Designing a minibinder against an SgcJ/EcaC family oxidoreductase

The target was an SgcJ/EcaC family oxidoreductase from Alphaproteobacteria.

Target sequence: MSAQEDIAKANAEFGAAFAAGNAEGVANCYTENGWFMVPGAPTLKGREAITAGFQGLMDSGITAAALKTDELEDLGDTAIETGEYILYAGDDIADQGRFMVNWKNIYGKWYLHRDIINSTVAAAE

Starting binder sequence: DYRKAFKKFAREELERVKEEFRREGIKVRDIRIEEKDDEIRVRIGDYLVIFFNYGKVMPVIIMHKNTEFVYAKPIQ

Here is the predicted structure of the unmutated complex.
Amino acid sequence: MSAQEDIAKANAEFGAAFAAGNAEGVANCYTENGWFMVPGAPTLKGREAITAGFQGLMDSGITAAALKTDELEDLGDTAIETGEYILYAGDDIADQGRFMVNWKNIYGKWYLHRDIINSTVAAAE
Amino acid sequence: DYRKAFKKFAREELERVKEEFRREGIKVRDIRIEEKDDEIRVRIGDYLVIFFNYGKVMPVIIMHKNTEFVYAKPIQ
Repeated sequence: MSAQEDIAKANAEFGAAFAAGNAEGVANCYTENGWFMVPGAPTLKGREAITAGFQGLMDSGITAAALKTDELEDLGDTAIETGEYILYAGDDIADQGRFMVNWKNIYGKWYLHRDIINSTVAAAE
Repeated sequence: DYRKAFKKFAREELERVKEEFRREGIKVRDIRIEEKDDEIRVRIGDYLVIFFNYGKVMPVIIMHKNTEFVYAKPIQ
């Protein structure tokens, strides 16, 4: 499916920006009005807030994200992705869990519009 | 120009992917490789592994049926 490969490439762009330490590049993968919802924190709304959120993760030692798409529902110019993530601190897994993303296609490019994650592994604190 | 580093990365990373496939019980056979300057596509049975040259960072997509796994590694 063309949306399936296109969204996989959008996720690759997200992962590449993250691995480069480019928090603004990560946030630019979201729509201008995008939301990033993480456990225990207020919703980050818009690219400026999302940039600050990813910069904070990078400053805390998170170096990369791996993303697995479990299901994609293609609804035309919007799509619903359910999947799983892993966050790395170097070679160590710092967190992992599930995500759901509402994607928007804007002029032929897919952007994360609403992104919610839920950790499935108790962190060793 | 990261094309030489990209080809080295892709070859080394493909071996890691093959080994992981073997550990998961996925047969590593019927391998077909399609190389372009900034993109290498490798078909292993029903799997498609795509390597991208983004310069200092190299994304990887592993696709199978309706699922995908995506990660990226910086080069050294």

Every structure and outcome described here came from computational prediction, and none was confirmed by experiment.

The first variant changed the binder's V to T at position 57, and it was predicted to bind far more weakly than the starting design. V57 sat on the binder's fourth strand, against A16, A19 and A20 of a target helix. With threonine, no reliable bound arrangement emerged. Threonine is about the size of valine but replaces a methyl with a hydroxyl, and alanine side chains offer a hydroxyl no partner, so the patch probably needed a nonpolar neighbor. The starting design remained the template, the best design so far and the basis for the next mutation.

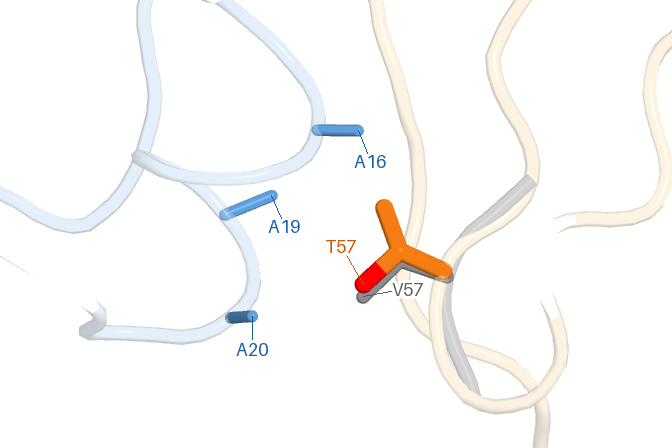
V to T at position 57, laid onto the earlier design's pose, with the old side chain in gray, the new one in orange and target residues A16, A19 and A20 in blue. Throughout, dashed lines are the polar contacts of just the one model drawn; the text goes by what most predictions agree on, which may be fewer bonds.

Changing V to F at the same position also gave much weaker predicted binding, again without a trustworthy complex. Phenylalanine kept the site nonpolar, so greasiness alone was evidently not enough. Three alanines make a shallow surface, and a ring resting there could have held the binder's strand too far from the helix.

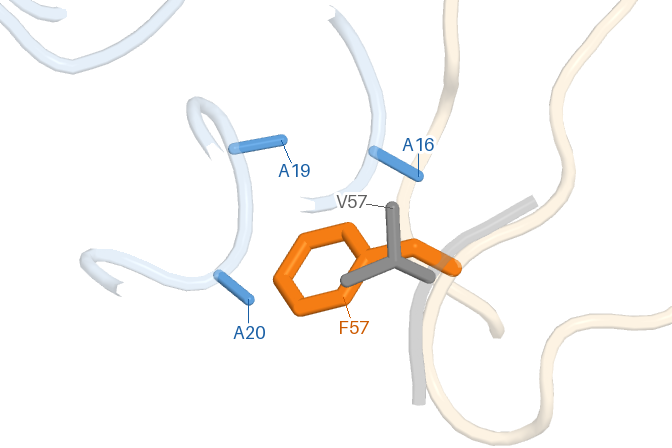
V to F at position 57, with target residues A16, A19 and A20.

With E to Q at position 68, the binder was predicted to bind more tightly. This residue lay on the fifth strand, where it paired backbone to backbone with the target's T69 and rested against Q4, A8 and T69. Glutamine kept those contacts and the hydrogen bond to Q4, gave up a separate hydrogen bond to T69, and gained one to the backbone of Q4. An amide can donate hydrogen bonds where a carboxylate can only accept them, which may explain the gain. This variant became the template.

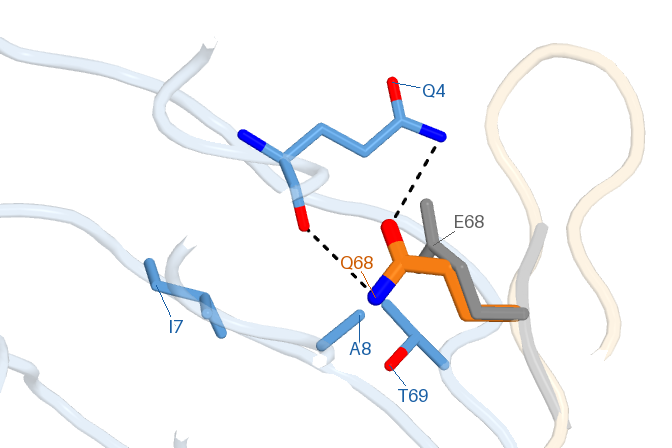
E to Q at position 68, with target residues Q4, I7, A8 and T69.

The next variant combined N to S at position 66 with Y to V at position 71, and was predicted to bind far more weakly. Position 66, in a binder loop, only grazed the target's Q4, T69 and D70 with either side chain. On the fifth strand, valine still met the target's A66, as tyrosine had. Elsewhere the binder's F69 lost the target's K68 and its R41 came near the like-charged K9, while its F52 and A72 picked up A12 and G15 on the helix. These shifts did not clearly explain so large a loss, and neither mutation could be blamed alone.

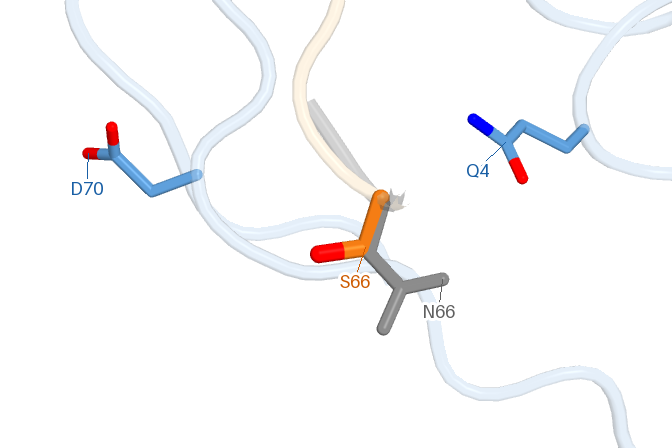
N to S at position 66, with target residues Q4 and D70.

Predicted binding fell steeply with A to R at position 72. The alanine, on the fifth strand, had lain against the target's A16, and with arginine the complex could not be placed reliably. A long, charged side chain was probably hard to accommodate against this nonpolar stretch of helix.

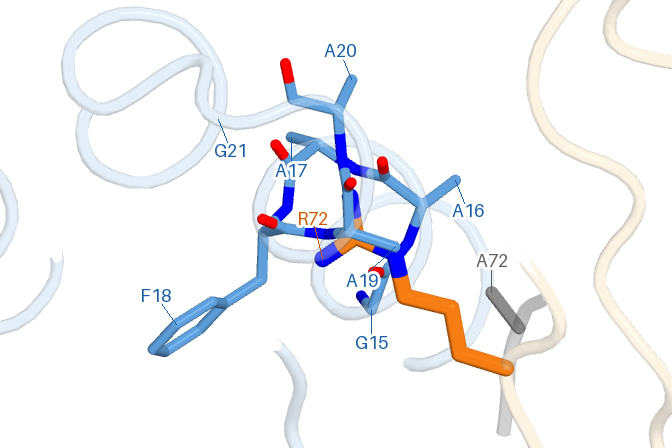
A to R at position 72, laid onto the earlier design's pose, with target residues G15 through G21.

A to G at position 72 was likewise predicted to bind much more weakly, and it too left the binding arrangement uncertain. Crowding could not account for this one. Glycine removed the methyl that had touched the target's A16, and it tends to destabilize strands, so the position seemed to need a side chain, though a small one.

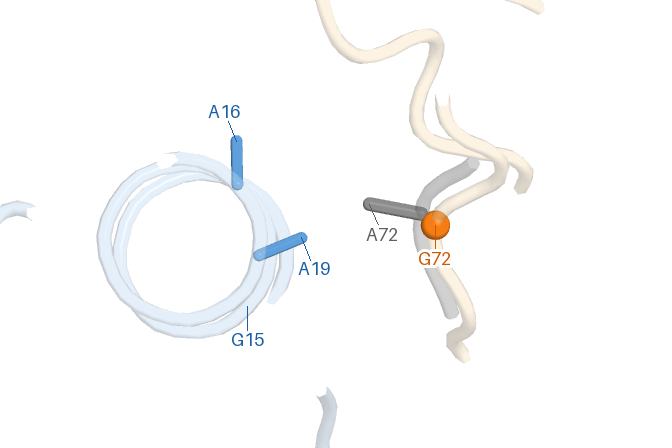
A to G at position 72, with target residues G15, A16 and A19.

The variant with P to V at position 59 was predicted to bind far more weakly. Proline, on the fourth strand, had sat against the target's A12, and no dependable complex was found with valine. Valine usually suits a strand, but its branched side chain may have been too wide for the gap beside the helix.

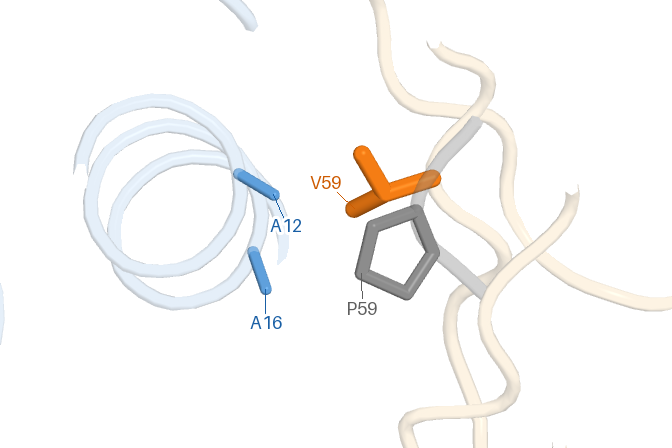
P to V at position 59, with target residues A12 and A16.

Together, T to E at position 67 and Q to Y at position 68 gave a binder predicted to bind more weakly. T67, on the fifth strand, had only brushed the target, whereas glutamate put a negative charge near the target's D70. Tyrosine kept the packing and strand pairing of Q68 and reached the target's E81 with a hydrogen bond, but lost the hydrogen bonds to Q4. The binder's R41 also came close to the target's K9. Either repulsion or the missing bonds could have contributed, and the template kept T67 and Q68.

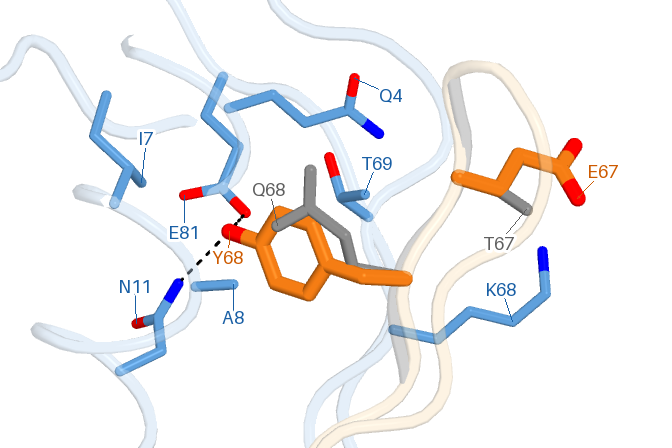
Q to Y at position 68 and T to E at position 67, with target residues Q4, I7, A8, N11, K68, T69 and E81.

A variant carrying K to M at position 18 and F to Q at position 52 was predicted to bind more tightly. Position 18, in the binder's first helix, had no consistent contact with the target before or after. On the third strand, F52 had leaned on the target's K9, while glutamine only skimmed K9 and A12. The binder's E39 now formed a salt bridge with K9, although R41 also lay near that lysine. Removing the ring may have freed K9 to reach the glutamate, but the two mutations were never tested apart. Both were carried into the new template.

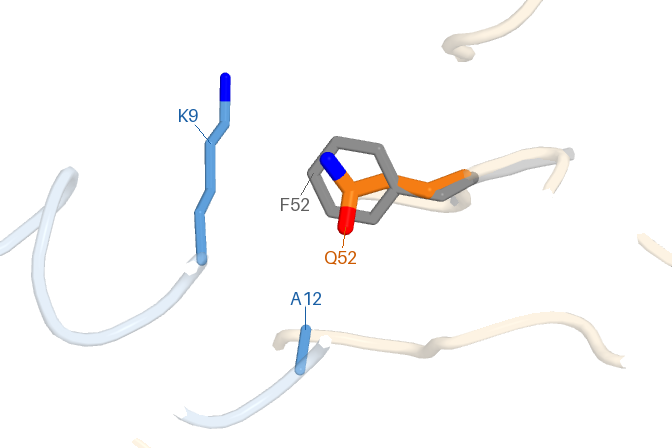
F to Q at position 52, with target residues K9 and A12.

Weaker binding was predicted for R to Y at position 41 combined with M to Q at position 63. R41, on the second strand, had formed a salt bridge with the target's E5, and tyrosine made no lasting contact. M63, on the fourth strand, had covered the target's Q4 and E5, whereas glutamine hardly reached A8. The binder's Q68 also lost a hydrogen bond to Q4. Relief from the repulsion between R41 and K9 apparently did not make up for this looser hold on the start of the target helix, though each mutation's share was unknown.

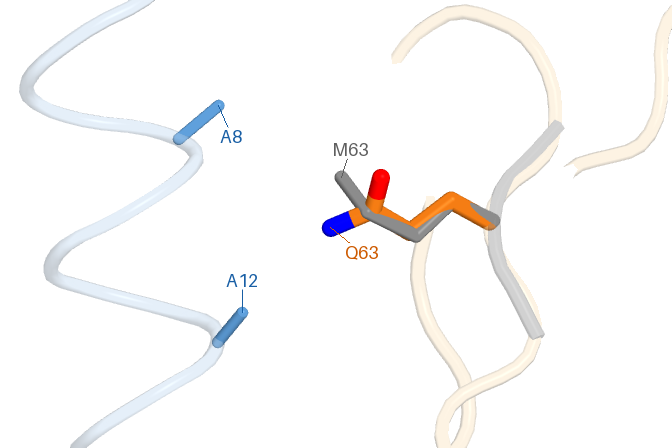
M to Q at position 63, with the old binder laid onto the new pose and target residues A8 and A12 drawn.

P to Q at position 59 was predicted to bind far more weakly than the template. Proline's contact with the target's A12 gave way to a complex too uncertain to interpret. Glutamine is longer and more polar than valine, so their shared result suggested a shortage of room.

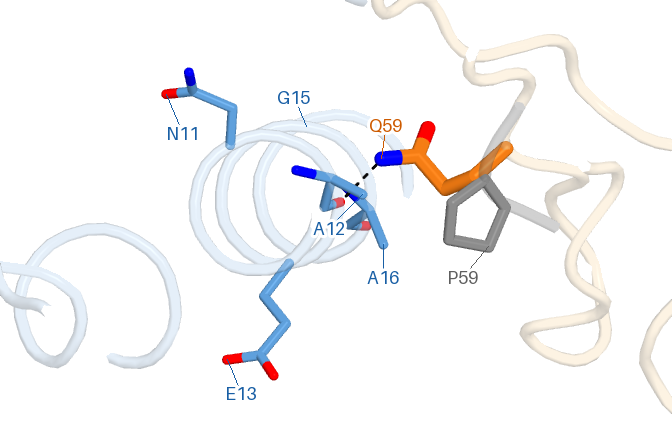
P to Q at position 59, with target residues N11, A12, E13, G15 and A16.

Changing E to Q at position 39 weakened predicted binding sharply. This second-strand glutamate had made the salt bridge with the target's K9, and glutamine held no stable contact. The binder's R41 was no longer close to K9, yet that did not compensate. Since the two side chains have nearly the same shape, the negative charge was probably what mattered. The same substitution that helped at position 68 was costly opposite a lysine.

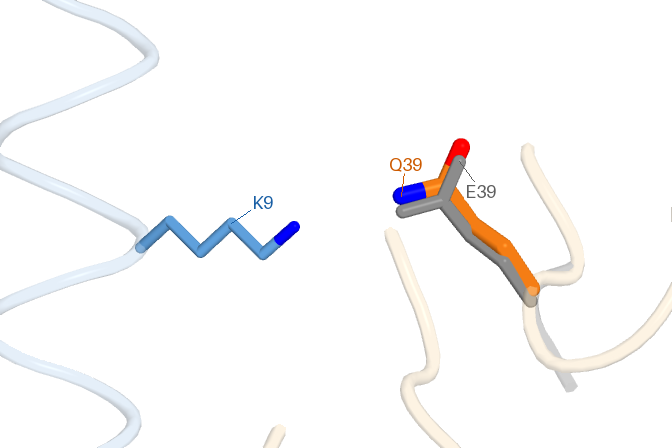
E to Q at position 39, with target residue K9.

With V to W at position 57, the binder was predicted to bind much more weakly, and no convincing complex remained. Tryptophan was presumably too bulky for the target's A16, A19 and A20. Taken with threonine and phenylalanine, it suggested that this site required both compact size and nonpolar character.

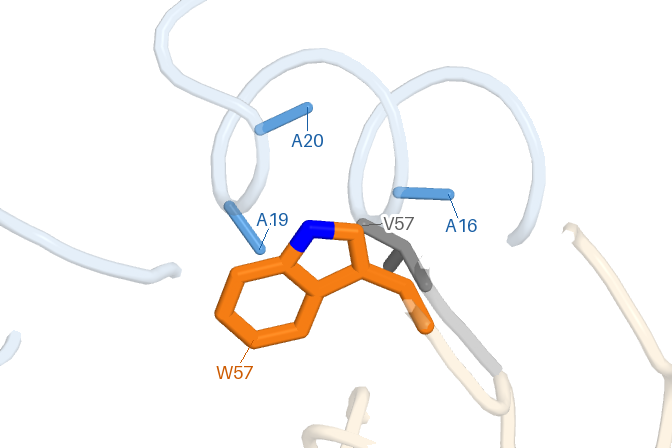
V to W at position 57, with target residues A16, A19 and A20.

The variant with P to A at position 59 was predicted to bind more tightly. Alanine touched the target's A12 just as proline had, so the contacts alone did not explain the gain. It may have fitted a gap too tight for valine or glutamine while restoring the backbone NH that proline lacks, allowing a more regular strand. A59 entered the template.

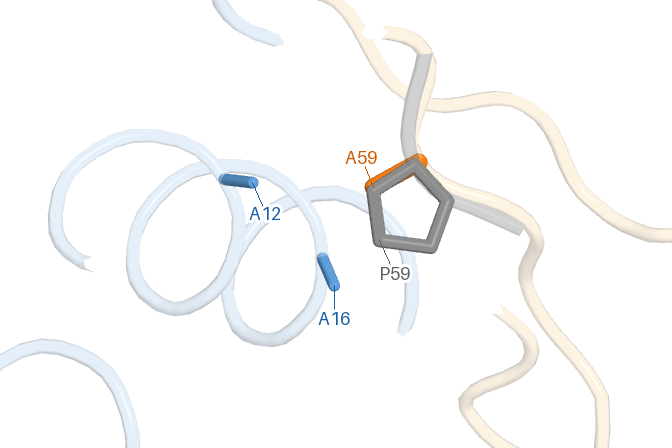
P to A at position 59, with target residues A12 and A16.

Q to H at position 68 left predicted binding about the same. Histidine kept the backbone pairing with the target's T69, packed against I7, A8 and T69, and formed hydrogen bonds to N11 and T69 in place of those to Q4. The binder's M63 gained contact with A8, while its K65 lost a backbone hydrogen bond to Q4. Gains and losses seemed to balance, and the template kept glutamine.

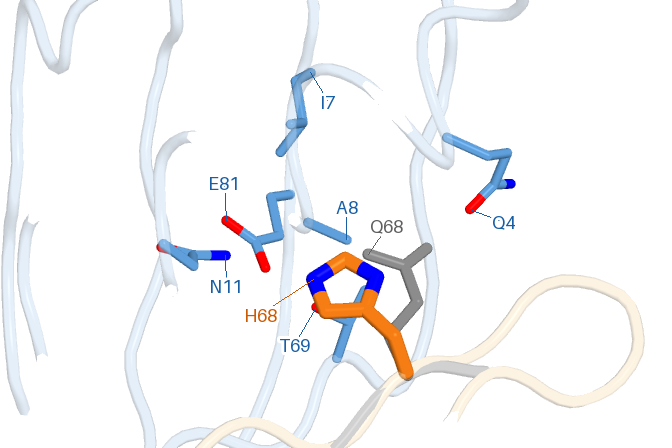
Q to H at position 68, with target residues Q4, I7, A8, N11, T69 and E81.

Pairing F to Y at position 69 with A to E at position 72 produced a binder predicted to bind far more weakly. Tyrosine lay over the target's A66, L67 and K68, as phenylalanine had. A72 only lightly touched the target in this template, whereas glutamate pressed against G15 and A19. The binder's Y71 lost the target's A66, and its I50 gained contact with E5. A charge against the nonpolar helix was a plausible cause, given the arginine result, but the tyrosine's part could not be separated.

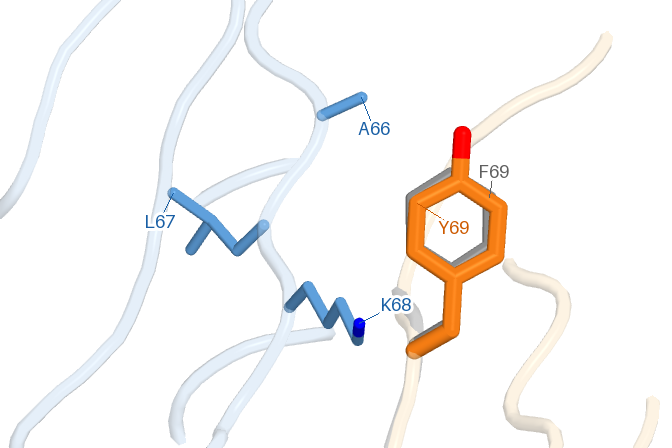
F to Y at position 69, with target residues A66, L67 and K68.

The best design overall carried K to M at position 18, F to Q at position 52, P to A at position 59 and E to Q at position 68. It was predicted to bind far more tightly than the starting design, with a confidently modelled interface.

Final binder sequence: DYRKAFKKFAREELERVMEEFRREGIKVRDIRIEEKDDEIRVRIGDYLVIFQNYGKVMAVIIMHKNTQFVYAKPIQ

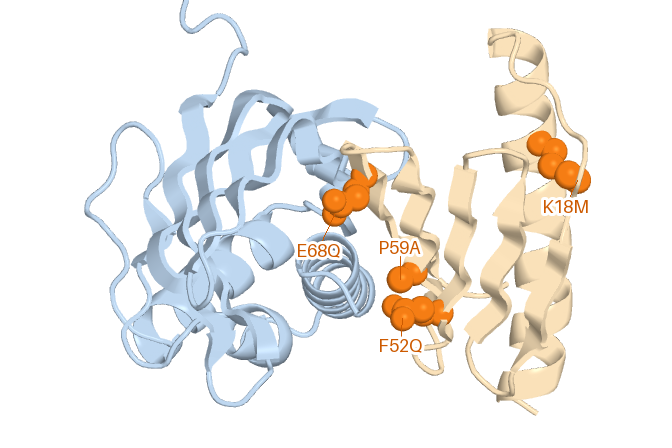
The whole final complex, with the target in pale blue, the binder in pale orange and the side chains that differ from the start as orange spheres.

For this target, the predictions favored a binder sheet lying close against the alanine-rich helix and pairing with the neighboring strand. Facing the helix, they favored compact, nonpolar side chains: valine at binder position 57 and alanine at 59 and 72, with Y54, I61 and M63 providing further packing. Along the target's strand, the binder's Q68 and V70 made the backbone pairing, while F69 and Y71 covered the adjacent side chains. Position 68 did best with a side chain able to donate hydrogen bonds close by, either glutamine or histidine. The favored charges were glutamate at binder position 39 for the target's K9 and, less certainly, arginine at 41 for E5. The predictions argued against a hydroxyl or an aromatic ring at 57, larger side chains at 59, glycine or a long charged residue at 72, loss of the charge at 39, and possibly an acid at 67 beside the target's D70.